# Fitting a minibinder to a TetR regulatory protein

The starting design is a 66-residue helical minibinder modelled against a TetR regulatory protein from Intrasporangiaceae.

Target sequence: MTRRAPALAPEDRRAALVEVTLPLVLEHGRAVTTAQIAEAAGVAQGTIFRVFATKEELVEEAIDSAFDMDAYIRAVEALQPRRTLDETVTELAQLMIQRFSQVFAVISIAGHKKSPPRQNAEDWVRRISTAHTRLLEPFADELTLPPGEVMRFVRLLAFSGSNPHITEGNLLTAAEISAIVLDGSRRKGP

Starting binder: SFDLKDFLENDELFFIFEDMKDLVREVKDDDDDNKKNRFRRKIARHYPKFYKELEEIEEEEEEEEE

The predicted pose of the binder on its target:
């Protein structure tokens, strides 16, 4: 007999529902249903309404979460260097693509009036840049450029390469970004 | 349609956009003998339409600051 996961505290259930709902909003827009959300979350539909007064409240909180820099910063800071330079850069490029694609898509659904305030934005950018540079430090001897500059180019290509308007529909993959950057910055071996 | 003002109102995108403008400035100041500058030029020209838009924005800002 399969059991449901143990009940979560109300705040944890609220966060879990928001986390599950955002991908559904990106796929279905505001037309996502409580049945779809409940199925994805592994809960009964009534469980949603114990935490949110309406589906629209949940959908709006999910949209707002897409602009949450703190969750993204924590995800970047939790990354560990992989075994190789190539794997590490590719994984980080994929995370950047996912972030930028999410932000671009949510802007098209909700507009910019839900963007976070500018307060602490410079700190967030600095923290992300520090985490990115730290991930490449173990591979510095394989590079002809400082790790920070390598990550700058990865970030710029991930930003521009994940926007359908900028690329005119030819989106870049994480593997393509990694190859472009590392082809030009890898030290030729001994 | 694409509107650069949309990026300026999002703090995360704003800082990335400013960094792209810095790259255009670096490429314009480039020395032909530097291999690293050839690589930077290749990156900046990967998106020629967007690269052109960045150059136009930078030129307008330089004129206003004078």
């Amino acid at each position: 007999m399969t059991r449901r996961a143990p009940a979560l505290a109300p705040e944890d259930r609220r966060a879990a529902l928001v986390e599950v709902t955002l991908p559904l909003v990106l796929e279905h827009g505001r037309a996502v249903t409580t049945a779809q959300i409940a199925e994805a979350a592994g809960v009964a539909q009534g469980t949603i309404f114990r935490v949110f007064a309406t589906k629209e409240e949940l959908v709006e909180e999910a949209i707002d979460s897409a602009f949450d820099m703190d969750a993204y910063i924590r995800a970047v800071e939790a990354l560990q260097p992989r075994r190789t330079l190539d794997e590490t850069v590719t994984e980080l490029a994929q995370l950047m693509i996912q972030r930028f694609s999410q932000v671009f898509a949510v802007i098209s659904i909700a507009g910019h009036k839900k963007s976070p305030p500018r307060q602490n934005a410079e700190d967030w950018v600095r923290r992300i840049s520090t985490a990115h540079t730290r991930l490449l430090e173990p591979f510095a001897d394989e590079l002809t450029l400082p790790p920070g500059e390598v990550m700058r180019f990865v970030r710029l290509l991930a930003f521009s390469g994940s926007n359908p308007h900028i690329t005119e529909g030819n989106l870049l993959t994480a593997a393509e970004i990694s190859a472009i950057v590392l082809d030009g910055s890898r030290r030729k071996g001994p | 349609s694409f509107d650069l003002k949309d990026f300026l109102e999002n703090d995360e995108l704003f800082f990335i956009f400013e960094d792209m403008k810095d790259l255009v400035r670096e490429v314009k100041d480039d020395d032909d003998d530097n291999k690293k500058n050839r690589f930077r030029r290749k990156i900046a020209r990967h998106y020629p339409k967007f690269y052109k838009e960045l150059e136009e924005i930078e030129e307008e800002e330089e004129e206003e600051e004078e």

The binder's first two helices cover the target's Phe100, Phe104 and Phe159, with acidic side chains reaching nearby arginines. Its third helix lies against the target's Phe153 and Leu157, and its fourth touches Ile166. Residues numbered above 66 always belong to the target.

Nobody has measured binding here: every structure and outcome is a computed prediction. Each design adds mutations to the working design, the best so far.

## 1. E9K/D19L/Y47L

The binder's Glu9 grazes His112, Asp19 forms salt bridges with Arg152 and Arg155, and loop residue Tyr47 contacts Ser160, Ile166 and Leu172. Predicted target engagement is greatly reduced relative to the starting design. No reliable pose emerges. Removing acids near an arginine-rich surface may hurt, but no mutation is isolated.

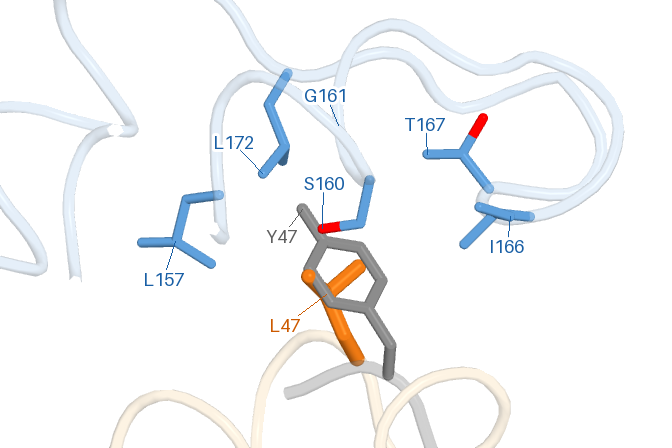
Y47L near the target's Ser160, Ile166 and Leu172, with the old side chain gray, the new one orange and target residues blue. These views use one predicted model apiece and draw its polar contacts as dashes; the text goes by what most predictions agree on, which may be fewer bonds.

## 2. E12R/F15N

In helix 2, Glu12 touches Met69 and pairs with Arg99, while Phe15 rests on Ala121, Glu122 and Val125. If tested, this pair is expected to come out far behind the working design. The binder cannot be placed with confidence. Arg12 might repel Arg99, and Asn15 gives up a broad nonpolar face.

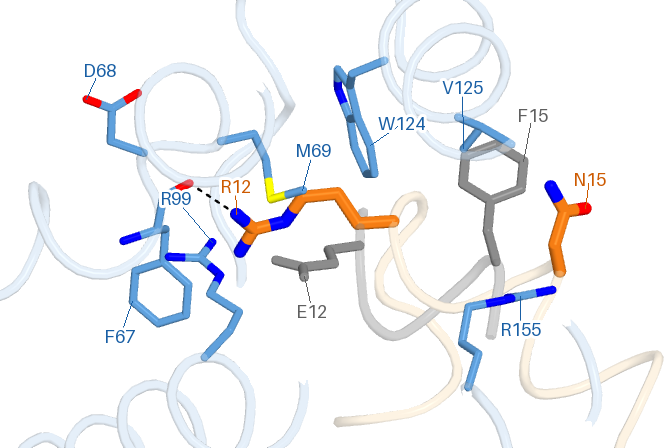
E12R/F15N with the target's Met69, Arg99 and Val125.

## 3. I16V/F39L/Y47V

Ile16 touches the target's Phe100 and Phe159, helix 3's Phe39 covers Leu145, Phe153 and Val181, and Tyr47 reaches Ile166 and Leu172. This binder is predicted to bind far more strongly and becomes the working design. Val16 keeps both phenylalanines and adds Arg155, Leu39 releases Leu145, and Val47 settles on Leu157 and Ser160. Smaller hydrophobic side chains may let the helices seat better, though the credit cannot be divided.

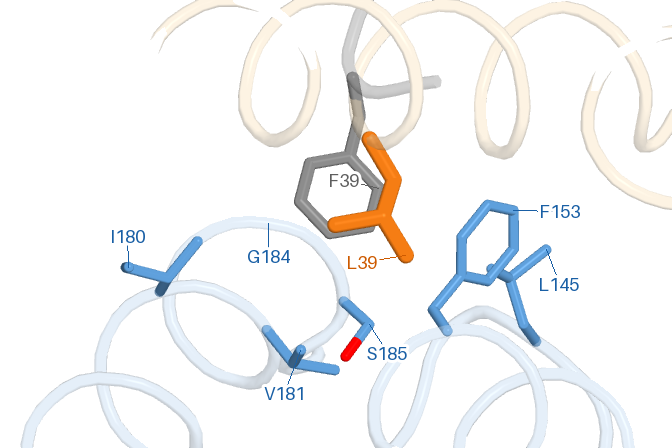
F39L among the target's Leu145, Phe153 and Val181.

## 4. F2Y/E26I

Phe2, in the binder's opening loop, touches Asn163, His165 and Ile166. Glu26 pairs with Arg152 but lies near acidic Glu149. Modelled engagement falls below that of the working design. Tyr2 loses Asn163, and Ile26 finds no lasting partner. The lost salt bridge may matter, although the binder's Asp22 now pairs with Arg152.

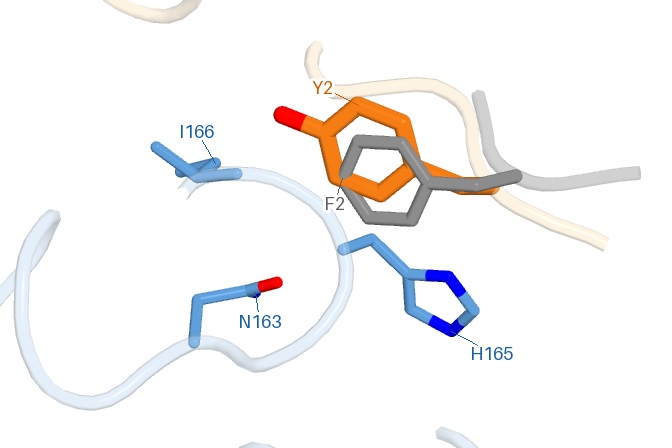
F2Y beside the target's Asn163, His165 and Ile166.

## 5. E12D/I43K/F50R

Glu12 pairs with Arg99, Ile43 lies on Phe153 and Leu157, and helix 4's Phe50 covers Leu156, Phe159 and Ile166. In a test, the prediction puts this design well behind the working design. Its pose is unresolved. Bringing two positive charges onto hydrophobic target surface is a likely cause.

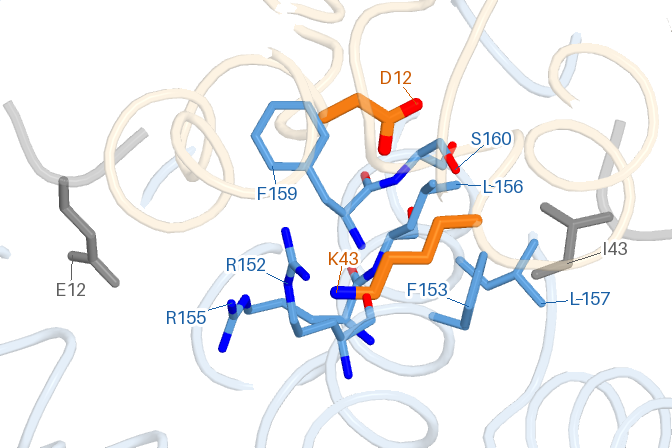
E12D/I43K laid onto the earlier pose, near the target's Phe153, Leu156 and Leu157.

## 6. V16T/K35M

Val16 contacts the target's Phe100, Arg155 and Phe159, while Lys35 touches Thr144. The resulting binder is predicted to bind much more weakly, and no dependable pose is found. Threonine resembles valine in shape, but its hydroxyl may be costly to bury against aromatic rings. Met35 could also contribute.

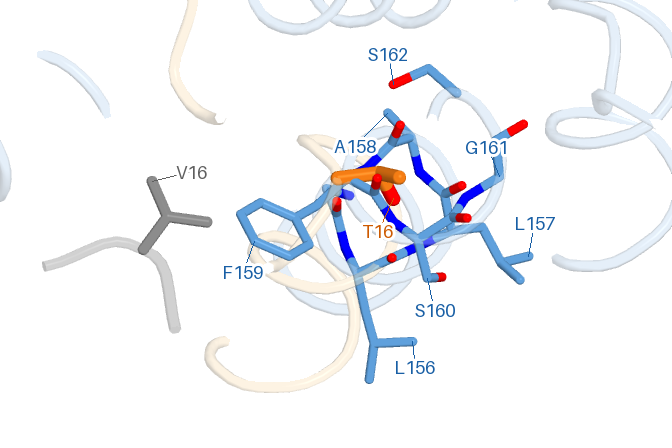
V16T laid onto the earlier pose, near the target's Arg155 and Phe159.

## 7. F2L

Phe2 sits against the target's Asn163, His165 and Ile166. Predicted engagement improves, and F2L joins the working design. Leu2 moves to Ile107 and Ser108, while its backbone hydrogen-bonds to His165. A compact aliphatic side chain apparently reaches a site that neither phenylalanine nor tyrosine occupies.

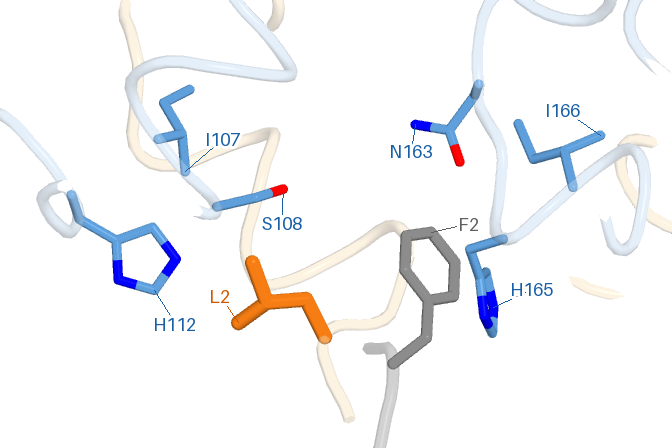
F2L with the target's Ile107, Ser108 and His165.

## 8. F7V/D19Q/K42R

Helix 1's Phe7 lies on Phe104 and Ile107, Asp19 pairs with Arg152 and Arg155, and Lys42 touches Ile180 and pairs with Asp183. If tested, this combination is expected to trail the working design by a wide margin. Val7 touches only Phe159, Gln19 trades its salt bridges for a hydrogen bond to Arg155, and Arg42 retains its bridge. Both packing and charge pairing suffer, so the cause is uncertain.

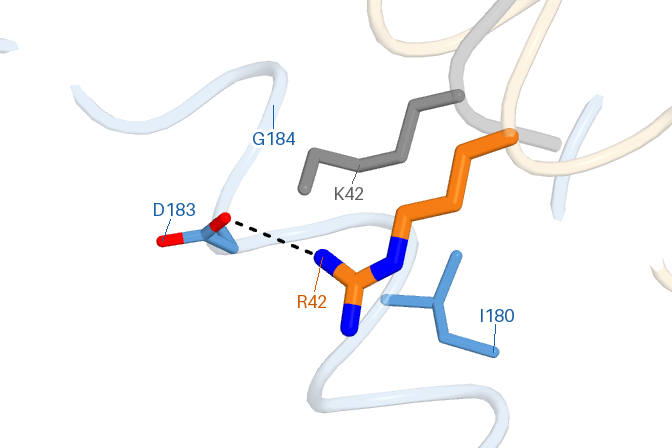
K42R beside the target's Ile180 and Asp183.

## 9. F7V/L13N/M20Y

Phe7 covers Phe104 and Ile107, Leu13 nestles among Phe100, Val103, Phe104 and Phe159, and Met20 touches Leu156 and Phe159. This binder is computed to bind far more weakly than the working design. Val7 touches Phe104 and Phe159 but misses Ile107, Asn13 keeps only Phe159, and Tyr20 only Leu156. The target's hydrophobic patch is probably underfilled, and an amide suits it poorly.

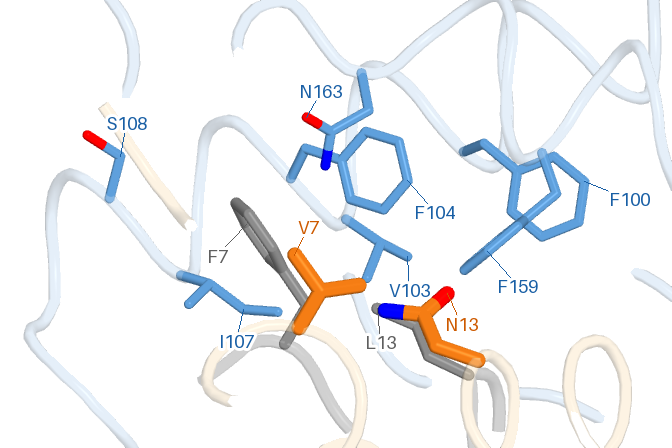
L13N/F7V against the target's Phe100, Val103, Phe104 and Phe159.

## 10. D6N/D11Y/K49E

Asp6 contacts His112, Asp11 forms a salt bridge with Arg118, and Lys49 hydrogen-bonds to the His165 backbone beside Glu168. Modelled engagement drops sharply. Asn6 and Glu49 make no persistent contact, while Tyr11 exchanges Arg118 for Phe67, Ile107 and His112. That packing seemingly cannot repay the lost polar interactions, and the target's Glu168 may repel Glu49.

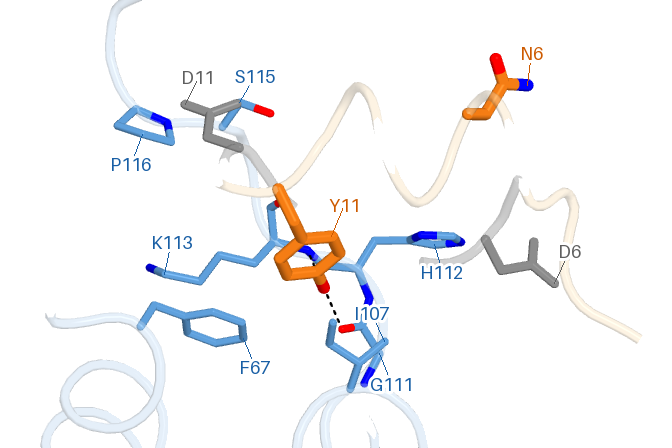
D11Y/D6N near the target's Phe67, Ile107 and His112.

## 11. K35E/K42R

In helix 3, Lys35 rests on Thr144, and Lys42 meets Ile180 and Asp183. If tested, the pair is predicted to come out behind the working design. Glu35 only brushes the target, and Arg42 keeps Ile180 but loses the Asp183 salt bridge. Both changes may loosen this edge of the interface.

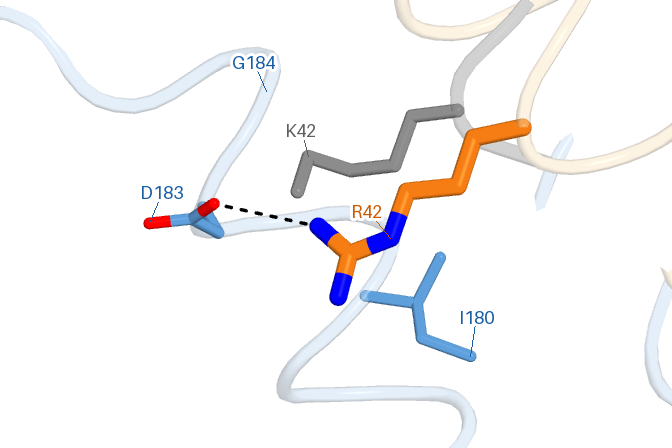
K42R with the target's Ile180, Asp183 and Gly184.

## 12. K35E

Here only Lys35, which touches the target's Thr144, changes. This binder is predicted to bind more weakly than the working design. Glu35 skims Thr144 and Gly184, and the binder's distant Leu4 and Phe7 lose Phe159 and Ile107, respectively. The mutation therefore costs something in this background, perhaps by altering how the binder sits.

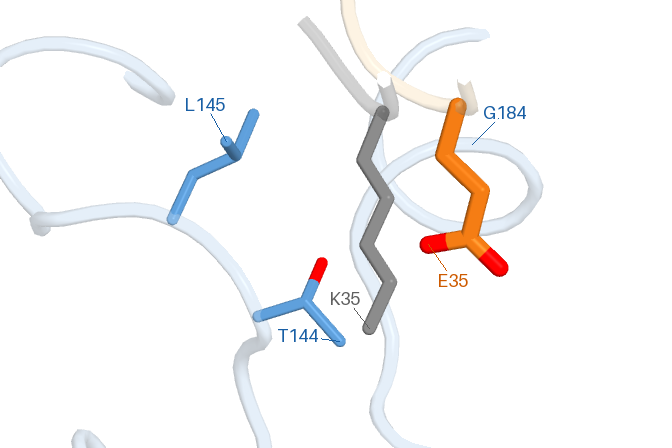
K35E near the target's Thr144, Leu145 and Gly184.

## 13. F15L

The binder's Phe15 lies against Arg118 and Ala121. Predicted engagement is greatly reduced relative to the working design. Leu15 makes only glancing contact with Ala121 and Val125. Hydrophobicity alone seems insufficient: this stretch of target helix probably needs the ring's reach and flat face.

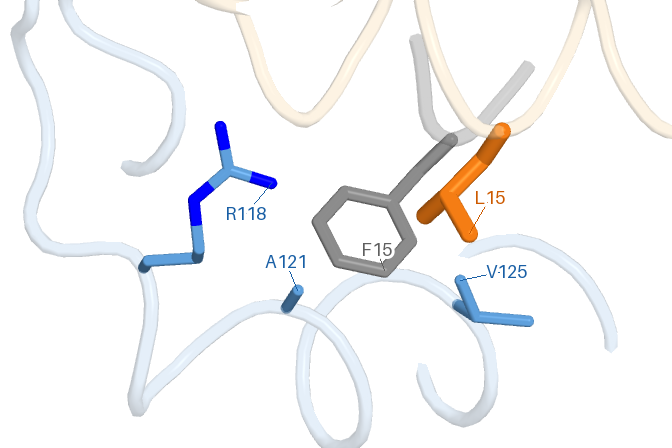
F15L beside the target's Arg118, Ala121 and Val125.

## 14. S1G/K42R

The binder's Ser1 has no lasting target contact, while Lys42 touches Ile180 and pairs with Asp183. In a test, this design is expected to fall far behind. Gly1 stays free, and Arg42 keeps Ile180 and the salt bridge. The binder's Leu2, Leu4 and Phe7 each lose a partner, but the local contacts do not explain so large a drop.

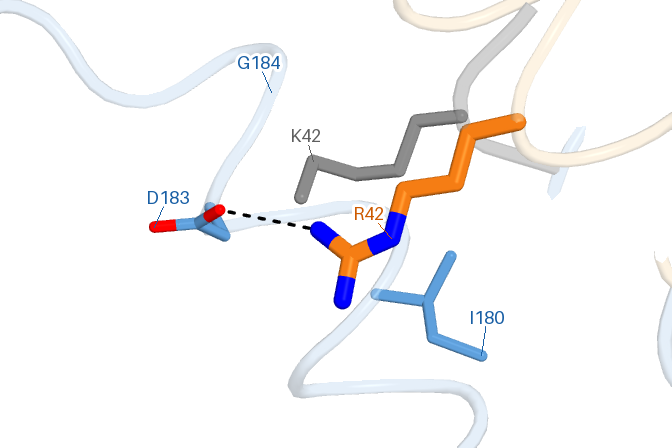
K42R next to the target's Ile180 and Asp183.

## 15. E12M/L23E

Glu12 touches Met69 and pairs with Arg99, while Leu23, further along helix 2, lies on Arg152 and Phe153. This binder is predicted to bind more strongly and becomes the working design. Met12 lies against Phe67 and Met69. Glu23 keeps both neighbors and takes over the Arg152 salt bridge from Asp19, despite nearby Glu149. Either the added nonpolar packing or the relocated charge pair could explain the gain.

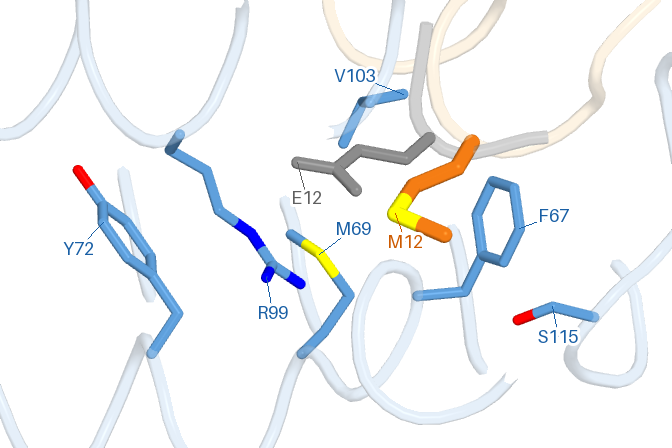
E12M with the target's Phe67, Met69 and Arg99.

## 16. S1G/F15L/E53L

Ser1 is free, Phe15 spans Arg118, Ala121, Glu122 and Val125, and helix 4's Glu53 hydrogen-bonds to His165. Computed engagement is lower than for the working design. The pose shifts: Leu15 meets Val125, Ile128 and Arg155, Leu53 finds Phe159 and Ile166, and Gly1 remains free. The binder's Leu2 leaves Ile107 and Ser108, so the new packing may come at the expense of established anchors.

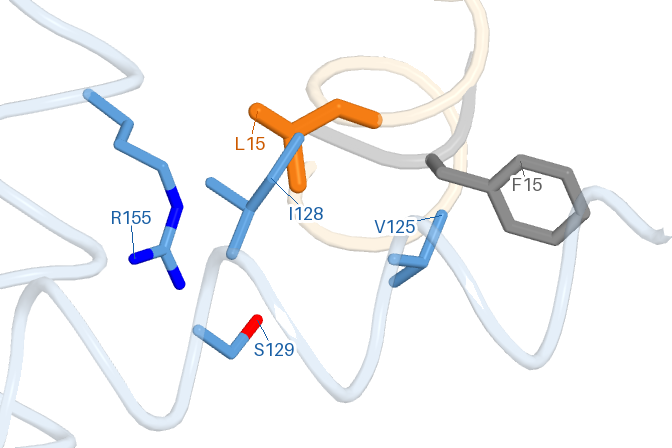
F15L near the target's Val125, Ile128 and Arg155, with the old binder laid onto the new pose.

## 17. S1G

Ser1, at the binder's tip, holds no target residue. If tested, S1G is expected to come out about level with the working design, and it is not kept. Gly1 also makes no steady contact. This casts suspicion on K42R in design 14, although the background has since changed.

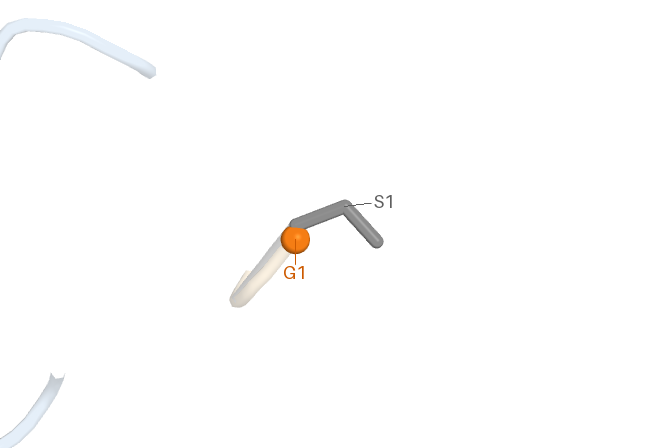
S1G, with no target residue close enough to draw.

## 18. E9R/D19Q/K35E

Glu9 touches His112, Asp19 contacts Val125 and pairs with Arg155, and Lys35 touches Thr144. This binder is predicted to bind about as strongly as the working design, which stays unchanged. Arg9 keeps His112, Gln19 keeps Val125 without the salt bridge, and Glu35 hydrogen-bonds to Thr144. Gains and losses may cancel, or the earlier K35E penalty may depend on background.

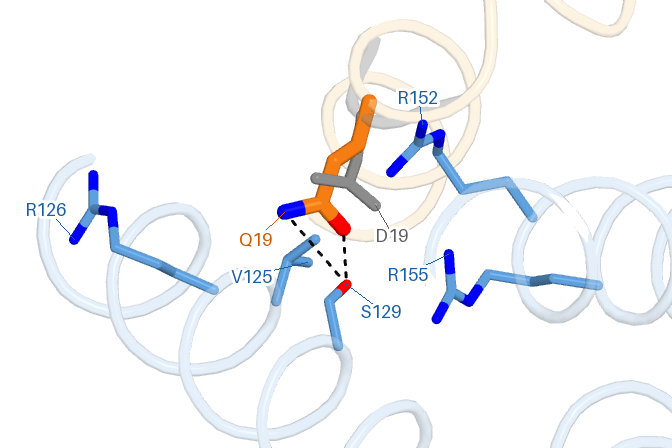
D19Q among the target's Val125, Arg152 and Arg155.

## What this target wants

The best design is design 15, carrying F2L/E12M/I16V/L23E/F39L/Y47V. It has a confidently modelled interface and is predicted to bind far better than the start.

Final binder: SLDLKDFLENDMLFFVFEDMKDEVREVKDDDDDNKKNRLRRKIARHVPKFYKELEEIEEEEEEEEE

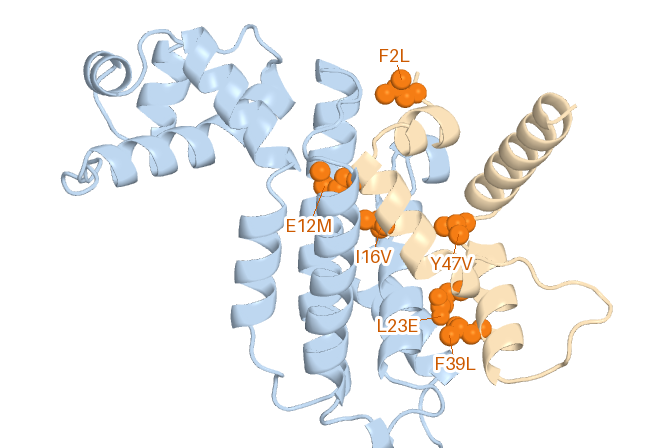
The final complex, with the target pale blue, the binder pale orange and side chains that differ from the start as orange spheres.

The predictions favor a hydrophobic center. The binder's Phe7, Leu13, Val16, Met20 and Phe50 cover the target's Phe100, Phe104, Ile107 and Phe159, while Leu39, Ile43 and Val47 cover Phe153 and Leu157. Modest aliphatic side chains suit positions 16, 39 and 47 as a group, and methionine fits at 12. Single mutations give the clearest guidance: leucine over phenylalanine at 2, but phenylalanine over leucine at 15.

Around that center, the favored design pairs the binder's Asp11, Asp19 and Glu23 with Arg118, Arg155 and Arg152, and its Lys42 and Lys49 with Asp183 and Glu168. Binder positions 1, 9, 19 and 35 appear to have some latitude, depending on context.

The predictions argue against polar or charged side chains at binder positions 13, 16, 43 and 50, valine at 7, and arginine at 42. Each appears only alongside other mutations, so these warnings are less certain than the one against shrinking Phe15.